# Fitting a nanobody to the surface of PilT

The nanobody covered a patch of the twitching motility protein PilT, from an Actinomycetes bacterium, where a strand and a loop lie beside two helices. Glycines leave backbone exposed there, with leucines nearby and charged side chains along one edge.

Target sequence: MLAERLGAKVHVSAVTLAETLRGGPRDARVHSLVKSAVPHPVTPGLGRAAGELLGRTGRADAVDAIVAVTASGLGQRVRILTSDPDDLRALTAEMDGVSVVAV

Starting nanobody: EVQLVESGGGLVQTGDSLRLSCAASGSTDDINHDAWFRQAPGKQRELVARVSDDGSIYYADFAKVRFTISRDTAKQTVYLQMSSLRPEDTAVYYCAVFRSARFYWGQGTQVTVSS

Folding the sequences together gives this model.
Amino acid sequence: MLAERLGAKVHVSAVTLAETLRGGPRDARVHSLVKSAVPHPVTPGLGRAAGELLGRTGRADAVDAIVAVTASGLGQRVRILTSDPDDLRALTAEMDGVSVVAV
Amino acid sequence: EVQLVESGGGLVQTGDSLRLSCAASGSTDDINHDAWFRQAPGKQRELVARVSDDGSIYYADFAKVRFTISRDTAKQTVYLQMSSLRPEDTAVYYCAVFRSARFYWGQGTQVTVSS
Repeated sequence: MLAERLGAKVHVSAVTLAETLRGGPRDARVHSLVKSAVPHPVTPGLGRAAGELLGRTGRADAVDAIVAVTASGLGQRVRILTSDPDDLRALTAEMDGVSVVAV
Repeated sequence: EVQLVESGGGLVQTGDSLRLSCAASGSTDDINHDAWFRQAPGKQRELVARVSDDGSIYYADFAKVRFTISRDTAKQTVYLQMSSLRPEDTAVYYCAVFRSARFYWGQGTQVTVSS
């Protein structure tokens, strides 16, 4: 799961750190990316919004839903970069200004 | 349903300060964050600042030195204090809340900064 991008600015949800960090030396690239990115926490309200999105769309992947609502909550044009775009495209289908780019 | 009403806009001179207010009414449960956006003529709407349900705050780069967002939960009101205004800050300023993965918008208040 890759970070969202808005213009030159990169946004990262805290939830994607759990998918990528493992506590070893290979984490250095992830830490470098986070230093240059805008991090977004998973607040209780964001978690609730993600759950409501899953319910409305019939989807089940909570991490993807958190990414989708984080991107939607920016209120600006944003591209979600992901290696697995199908779920995110379904989750974001009705979100203005949110697009999903396979990488 | 939540209703948002902005106030405090107007015509000011370069260097002036201005405080925008956003009063919320109706159902305000489950709001993830309150935000201010702005839209200048011919440009896309852009985030100015937001305050999340846990109290954390984010500012766009152009705003983080000169603008302050705050929230008065008892009054259900969100403020944007703008200082050292410049002509490029001229825009319609919109209050917004993010709830249930959707934004709800106010009608906007015009801020015009003359040189």

All structures and changes in binding were computed, not measured. Residues are numbered sequentially along each chain, without an antibody scheme, and belong to the binder unless marked as the target's. Each design was made from the incumbent, the best design up to that point.

## 1. F103->P

F103->P, in CDR3, was disfavored by the calculation. The phenylalanine had rested against target G73, L74 and G75, whereas the proline variant could not be placed reliably. Proline probably gave up that coverage while also constraining the loop's backbone.

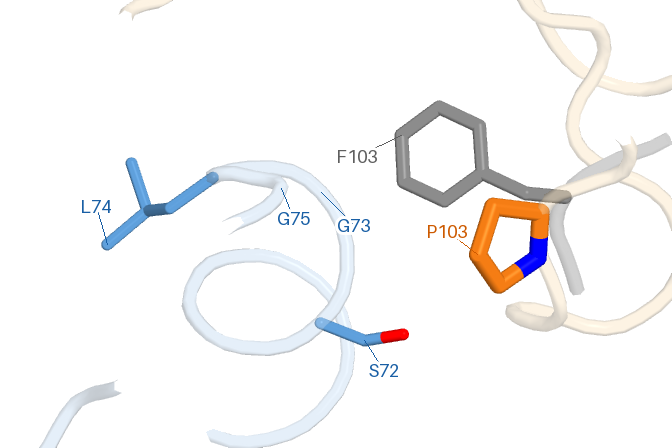
F103->P beside target S72 through G75, with the old side chain gray, the new one orange and target residues blue. These views use one predicted model apiece and draw its polar contacts as dashes; the discussion ignores those that don't recur across predictions.

## 2. H33->S

The calculation disfavored H33->S in CDR1. Histidine had lain against target G73 and hydrogen-bonded to its backbone. No dependable arrangement emerged with serine, which may be too short to reach that surface.

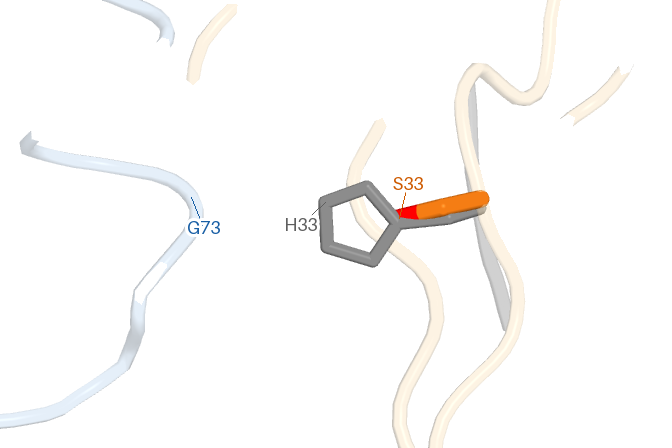
H33->S next to target G73.

## 3. N32->V

N32->V, also in CDR1, was strongly favored and became the incumbent. Valine gave up asparagine's hydrogen bond to target T43 but kept the packing against target G45 and L46. A nonpolar side chain plausibly suits that spot because it costs less to remove from water than an amide.

Elsewhere, R50 replaced H33 in bonding to the backbone of target G73, the A101 backbone bonded to target S72, and Y58 reached target H11. R102 no longer sat near the like charge of target R56, and F103 left target L74.

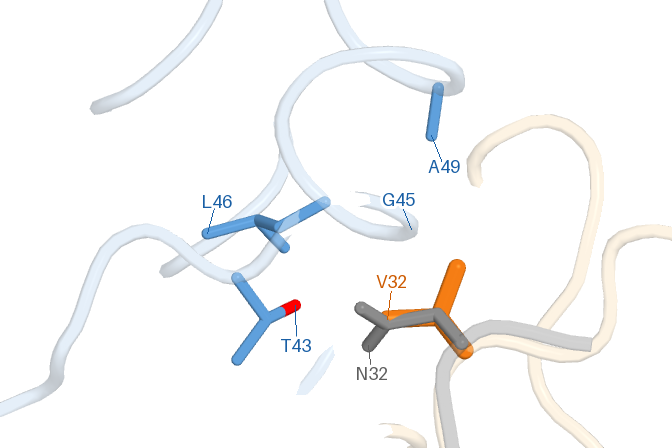
N32->V among target T43, G45, L46 and A49.

## 4. S100->D

The calculation was indifferent to S100->D in CDR3, and the incumbent stayed. The hydrogen bond to target R56 came from the binder's backbone and survived. Aspartate sat near the like charge of target E52, and Y58 lost touch with target H11, with no evident net cost.

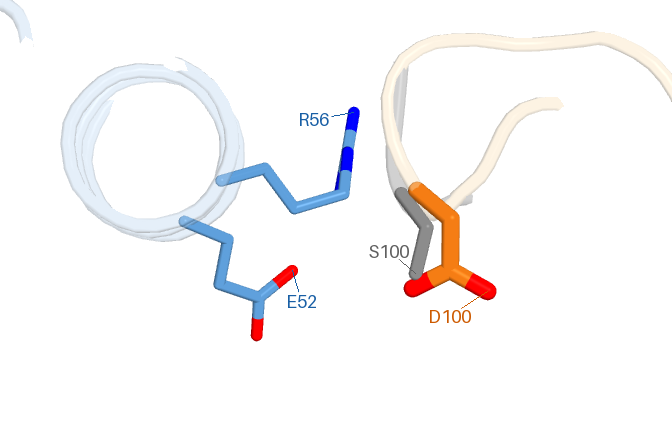
S100->D near target E52 and R56.

## 5. F98->I

F98->I in CDR3 was strongly disfavored. The ring had covered target S72 and G73, and the isoleucine variant had no trustworthy placement. Isoleucine is also hydrophobic, so shape may have mattered: it branches at the beta carbon, putting bulk close to the backbone.

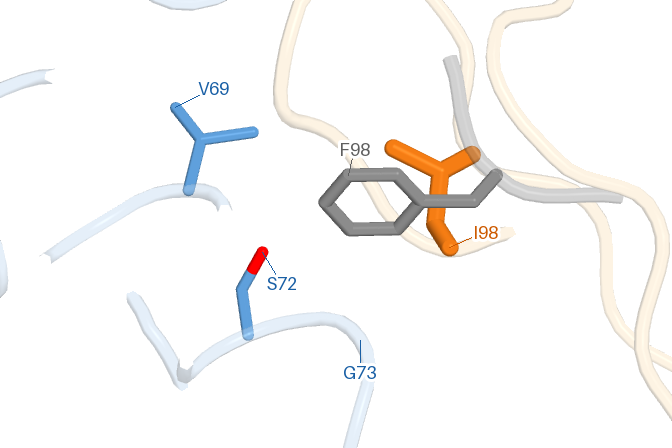
F98->I facing target V69, S72 and G73.

## 6. D53->N/F98->V

The calculation strongly disfavored D53->N/F98->V. D53, in CDR2, had hydrogen-bonded to target T43 and the backbone of target G45, while F98 had covered target S72 and G73. The resulting complex was too uncertain to interpret. Valine is beta-branched like isoleucine, but this pair alone could not apportion the loss.

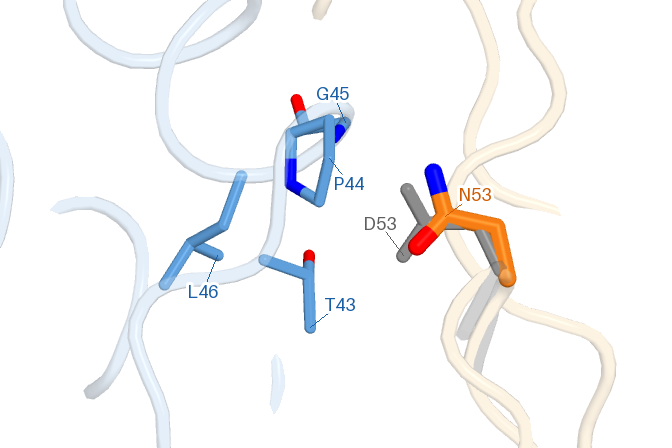
D53->N, overlaid on the incumbent's pose, with target T43 through L46.

## 7. D54->T

D54->T in CDR2 was neither favored nor disfavored, and was not kept. Both side chains leaned on target T43, suggesting that this contact did not need a charge. Other contacts were traded, including the bond to the backbone of target G73, which passed from R50 to H33.

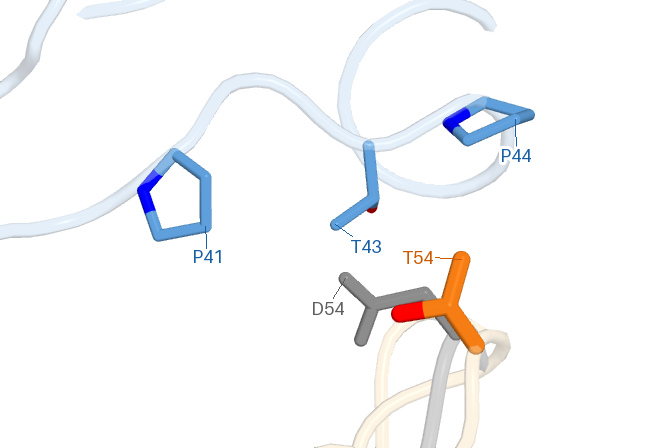
D54->T beside target P41, T43 and P44.

## 8. D53->N

On its own, D53->N was disfavored. Asparagine only grazed target T43 and G45, losing both hydrogen bonds despite its similar size. D54 also left target T43, and R50 shifted from target H40 and G73 to target L74. Target G45 lies near the start of a helix, where exposed backbone NH groups often welcome a carboxylate, which may explain the preference for aspartate.

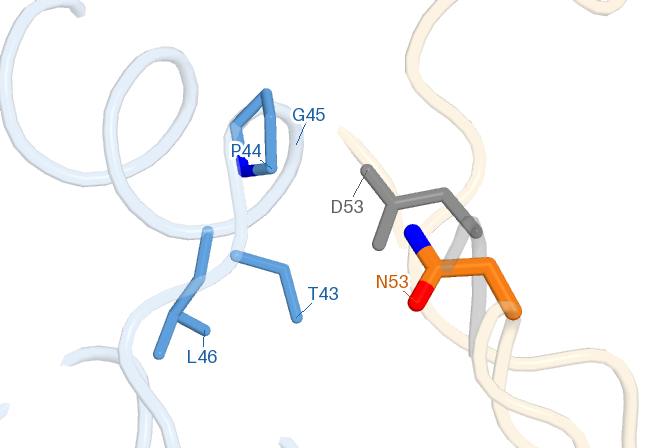
D53->N at target T43, P44, G45 and L46.

## 9. R50->G

R50->G in CDR2 was strongly disfavored by the calculation. Arginine had bridged target H40 and the backbone of target G73 with hydrogen bonds, and the glycine variant found no convincing fit. Beyond losing those bonds, removing the whole side chain may have left a cavity or loosened the binder's strand.

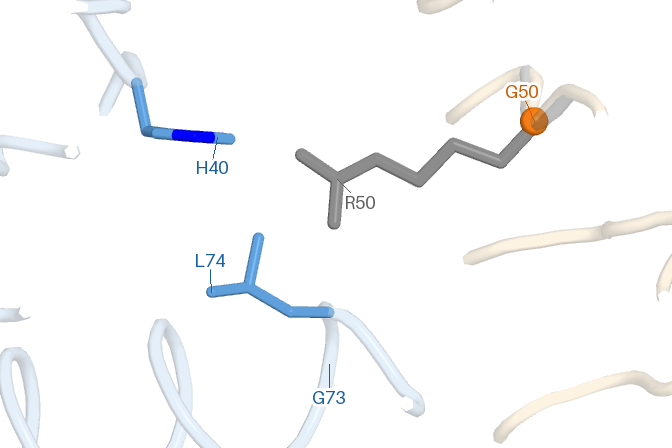
R50->G, superimposed on the incumbent's pose, with target H40, G73 and L74.

## 10. F98->L/F103->L

The calculation favored F98->L/F103->L, and both substitutions were carried forward. Each leucine touched target G73, although position 98 lost target S72 and position 103 lost target G75. In the framework, F37 gained contact with target L74, while R45 bonded to the backbone of target G75 and, through its own backbone, to target Q76. L47, R50 and Y58 lost contacts with target Q76, G73 and H11, respectively.

Smaller side chains may have let the framework settle differently, and leucine avoids beta branching. Neither substitution could be credited alone.

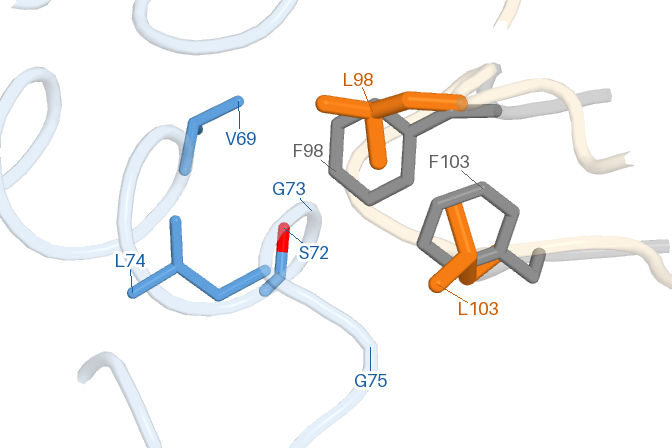
F98->L/F103->L against target V69 and S72 through G75.

## 11. R50->M/A101->S

R50->M/A101->S left the prediction essentially unchanged and was set aside. Methionine lost arginine's hydrogen bonds to target H40 and the backbone of target P39. In CDR3, serine kept the backbone bond to target S72 and exchanged packing against target V69 for a bond to target R56, while S100 bonded to target E52. Gains may have offset losses, or both substitutions may have mattered little.

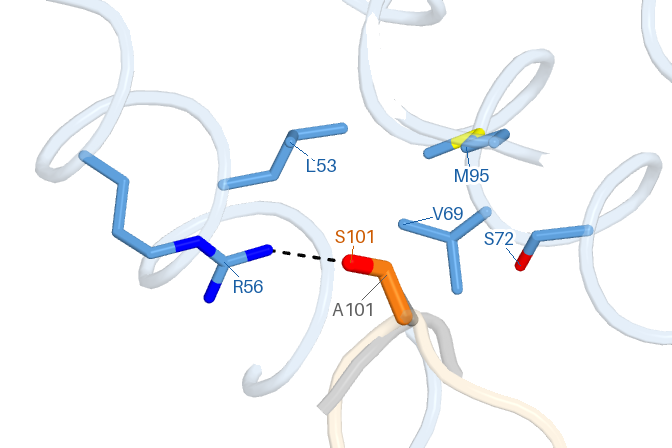
A101->S near target R56, V69 and S72.

## 12. H33->K/D53->T

H33->K/D53->T was strongly disfavored. Histidine had rested on target G73 and aspartate had bonded to target T43 and G45, but the variant's position was unresolved. A flexible cation replaced a flat ring and a neutral group replaced the carboxylate, so either or both could have been responsible.

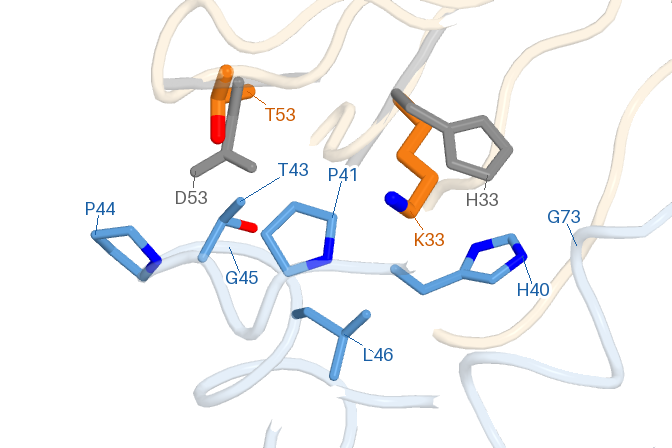
H33->K/D53->T, overlaid on the incumbent's pose, near target T43, G45 and G73.

## 13. D53->G/Y58->R

The calculation disfavored the CDR2 pair D53->G/Y58->R. Glycine made no lasting contact in place of aspartate's hydrogen bonds. Arginine merely brushed target V38 and H40, where tyrosine had lain against target V38 and P39. A new bond from S100 to target E52 apparently did not compensate.

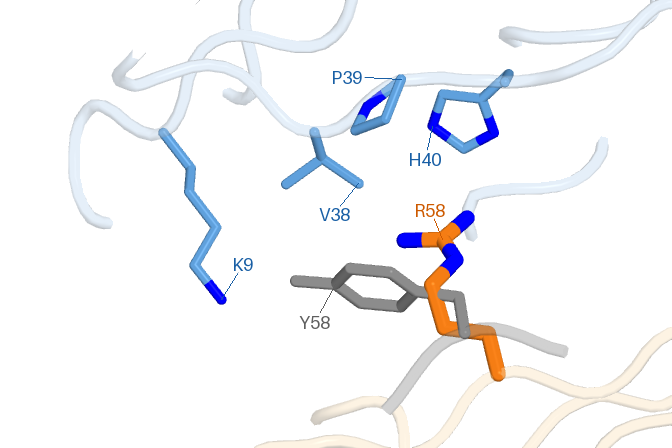
Y58->R alongside target K9, V38, P39 and H40.

## 14. S52->Y

S52->Y in CDR2 was favored by the calculation and became the incumbent. Serine had scarcely reached target T43, whereas tyrosine lay across target P41 and T43 and hydrogen-bonded to target H40. R50 lost its own bond to that histidine, and A101 left target V69. The ring probably filled unused space while its hydroxyl took over the polar contact.

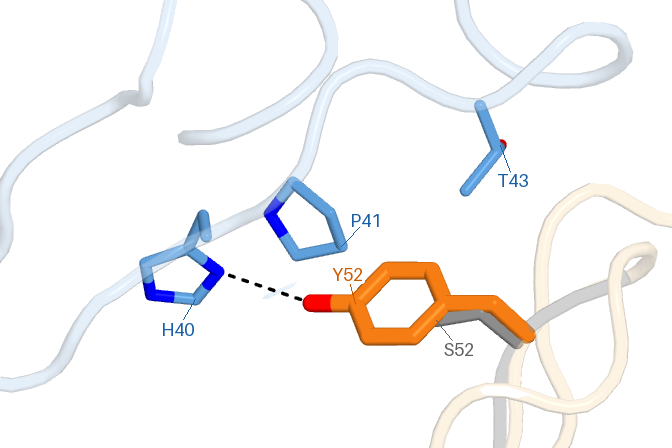
S52->Y with target H40, P41 and T43.

## 15. D53->M

D53->M was disfavored. Methionine lost the bonds to target T43 and G45 and found no stable contact, although H33 regained its bond to the backbone of target G73. As with asparagine, the result suggested a site suited to a short, charged hydrogen-bond acceptor.

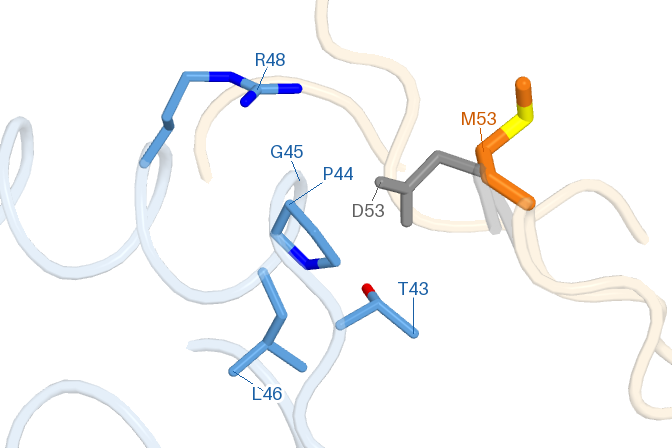
D53->M near target T43 through L46 and R48.

## 16. D30->N/Y58->H

The calculation showed no clear preference for D30->N/Y58->H, so the incumbent stood. In CDR1, D30 had formed a salt bridge with target R48 while sitting near the negative charge of target E52. Asparagine replaced both interactions with a hydrogen bond to target E52, perhaps an even trade. Histidine preserved tyrosine's contact with target V38.

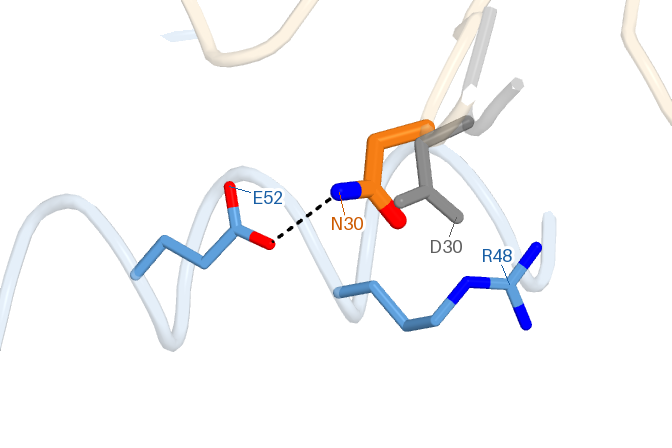
D30->N beside target R48 and E52.

## 17. R50->I/Y52->W

R50->I/Y52->W was disfavored by the calculation. Position 50 made only glancing contact before and after. Tryptophan covered target H40, P41 and T43 but lacked tyrosine's hydrogen bond to the histidine. That loss may explain the result, though an effect of isoleucine could not be excluded.

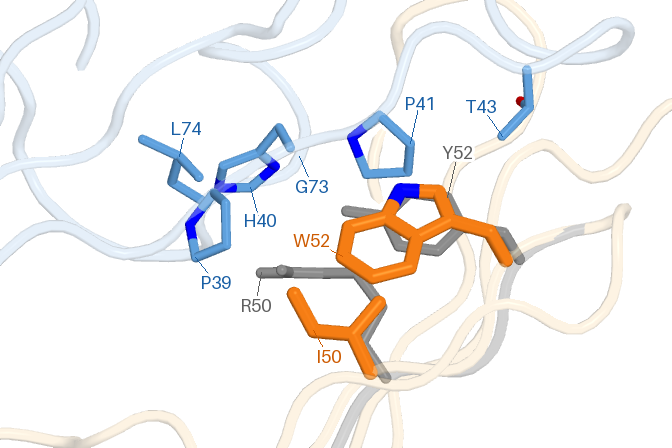
R50->I/Y52->W around target H40, P41, T43 and G73.

## What this target wants from a binder

The best design was design 14, carrying N32->V/S52->Y/F98->L/F103->L. It was strongly favored over the start, and its interface was predicted with confidence.

Final sequence: EVQLVESGGGLVQTGDSLRLSCAASGSTDDIVHDAWFRQAPGKQRELVARVYDDGSIYYADFAKVRFTISRDTAKQTVYLQMSSLRPEDTAVYYCAVLRSARLYWGQGTQVTVSS

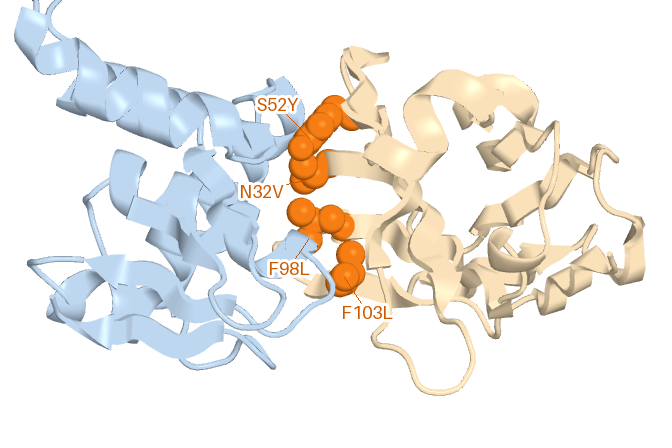
The final complex, with the target pale blue, the binder pale orange and the substituted side chains as orange spheres.

Around target H40 through L46, the predictions favor a small hydrophobe at binder position 32, a tyrosine at 52 that both packs and hydrogen-bonds, and an aspartate at 53 facing the start of the helix. Around target G73, they favor histidine at binder position 33 and the leucine pair at 98 and 103, with framework F37, R45 and W105 meeting the adjoining target residues L74 through Q76. Binder positions 30, 54 and 100 appeared more forgiving, as did position 58 when it kept a ring.

The predictions argue against replacing D53, shortening H33 to serine, or placing glycine at binder position 50, a beta-branched residue at 98 or proline at 103. Chemical similarity was a poor guide on this surface: even aspartate to asparagine was disfavored where the side chain met the target's backbone.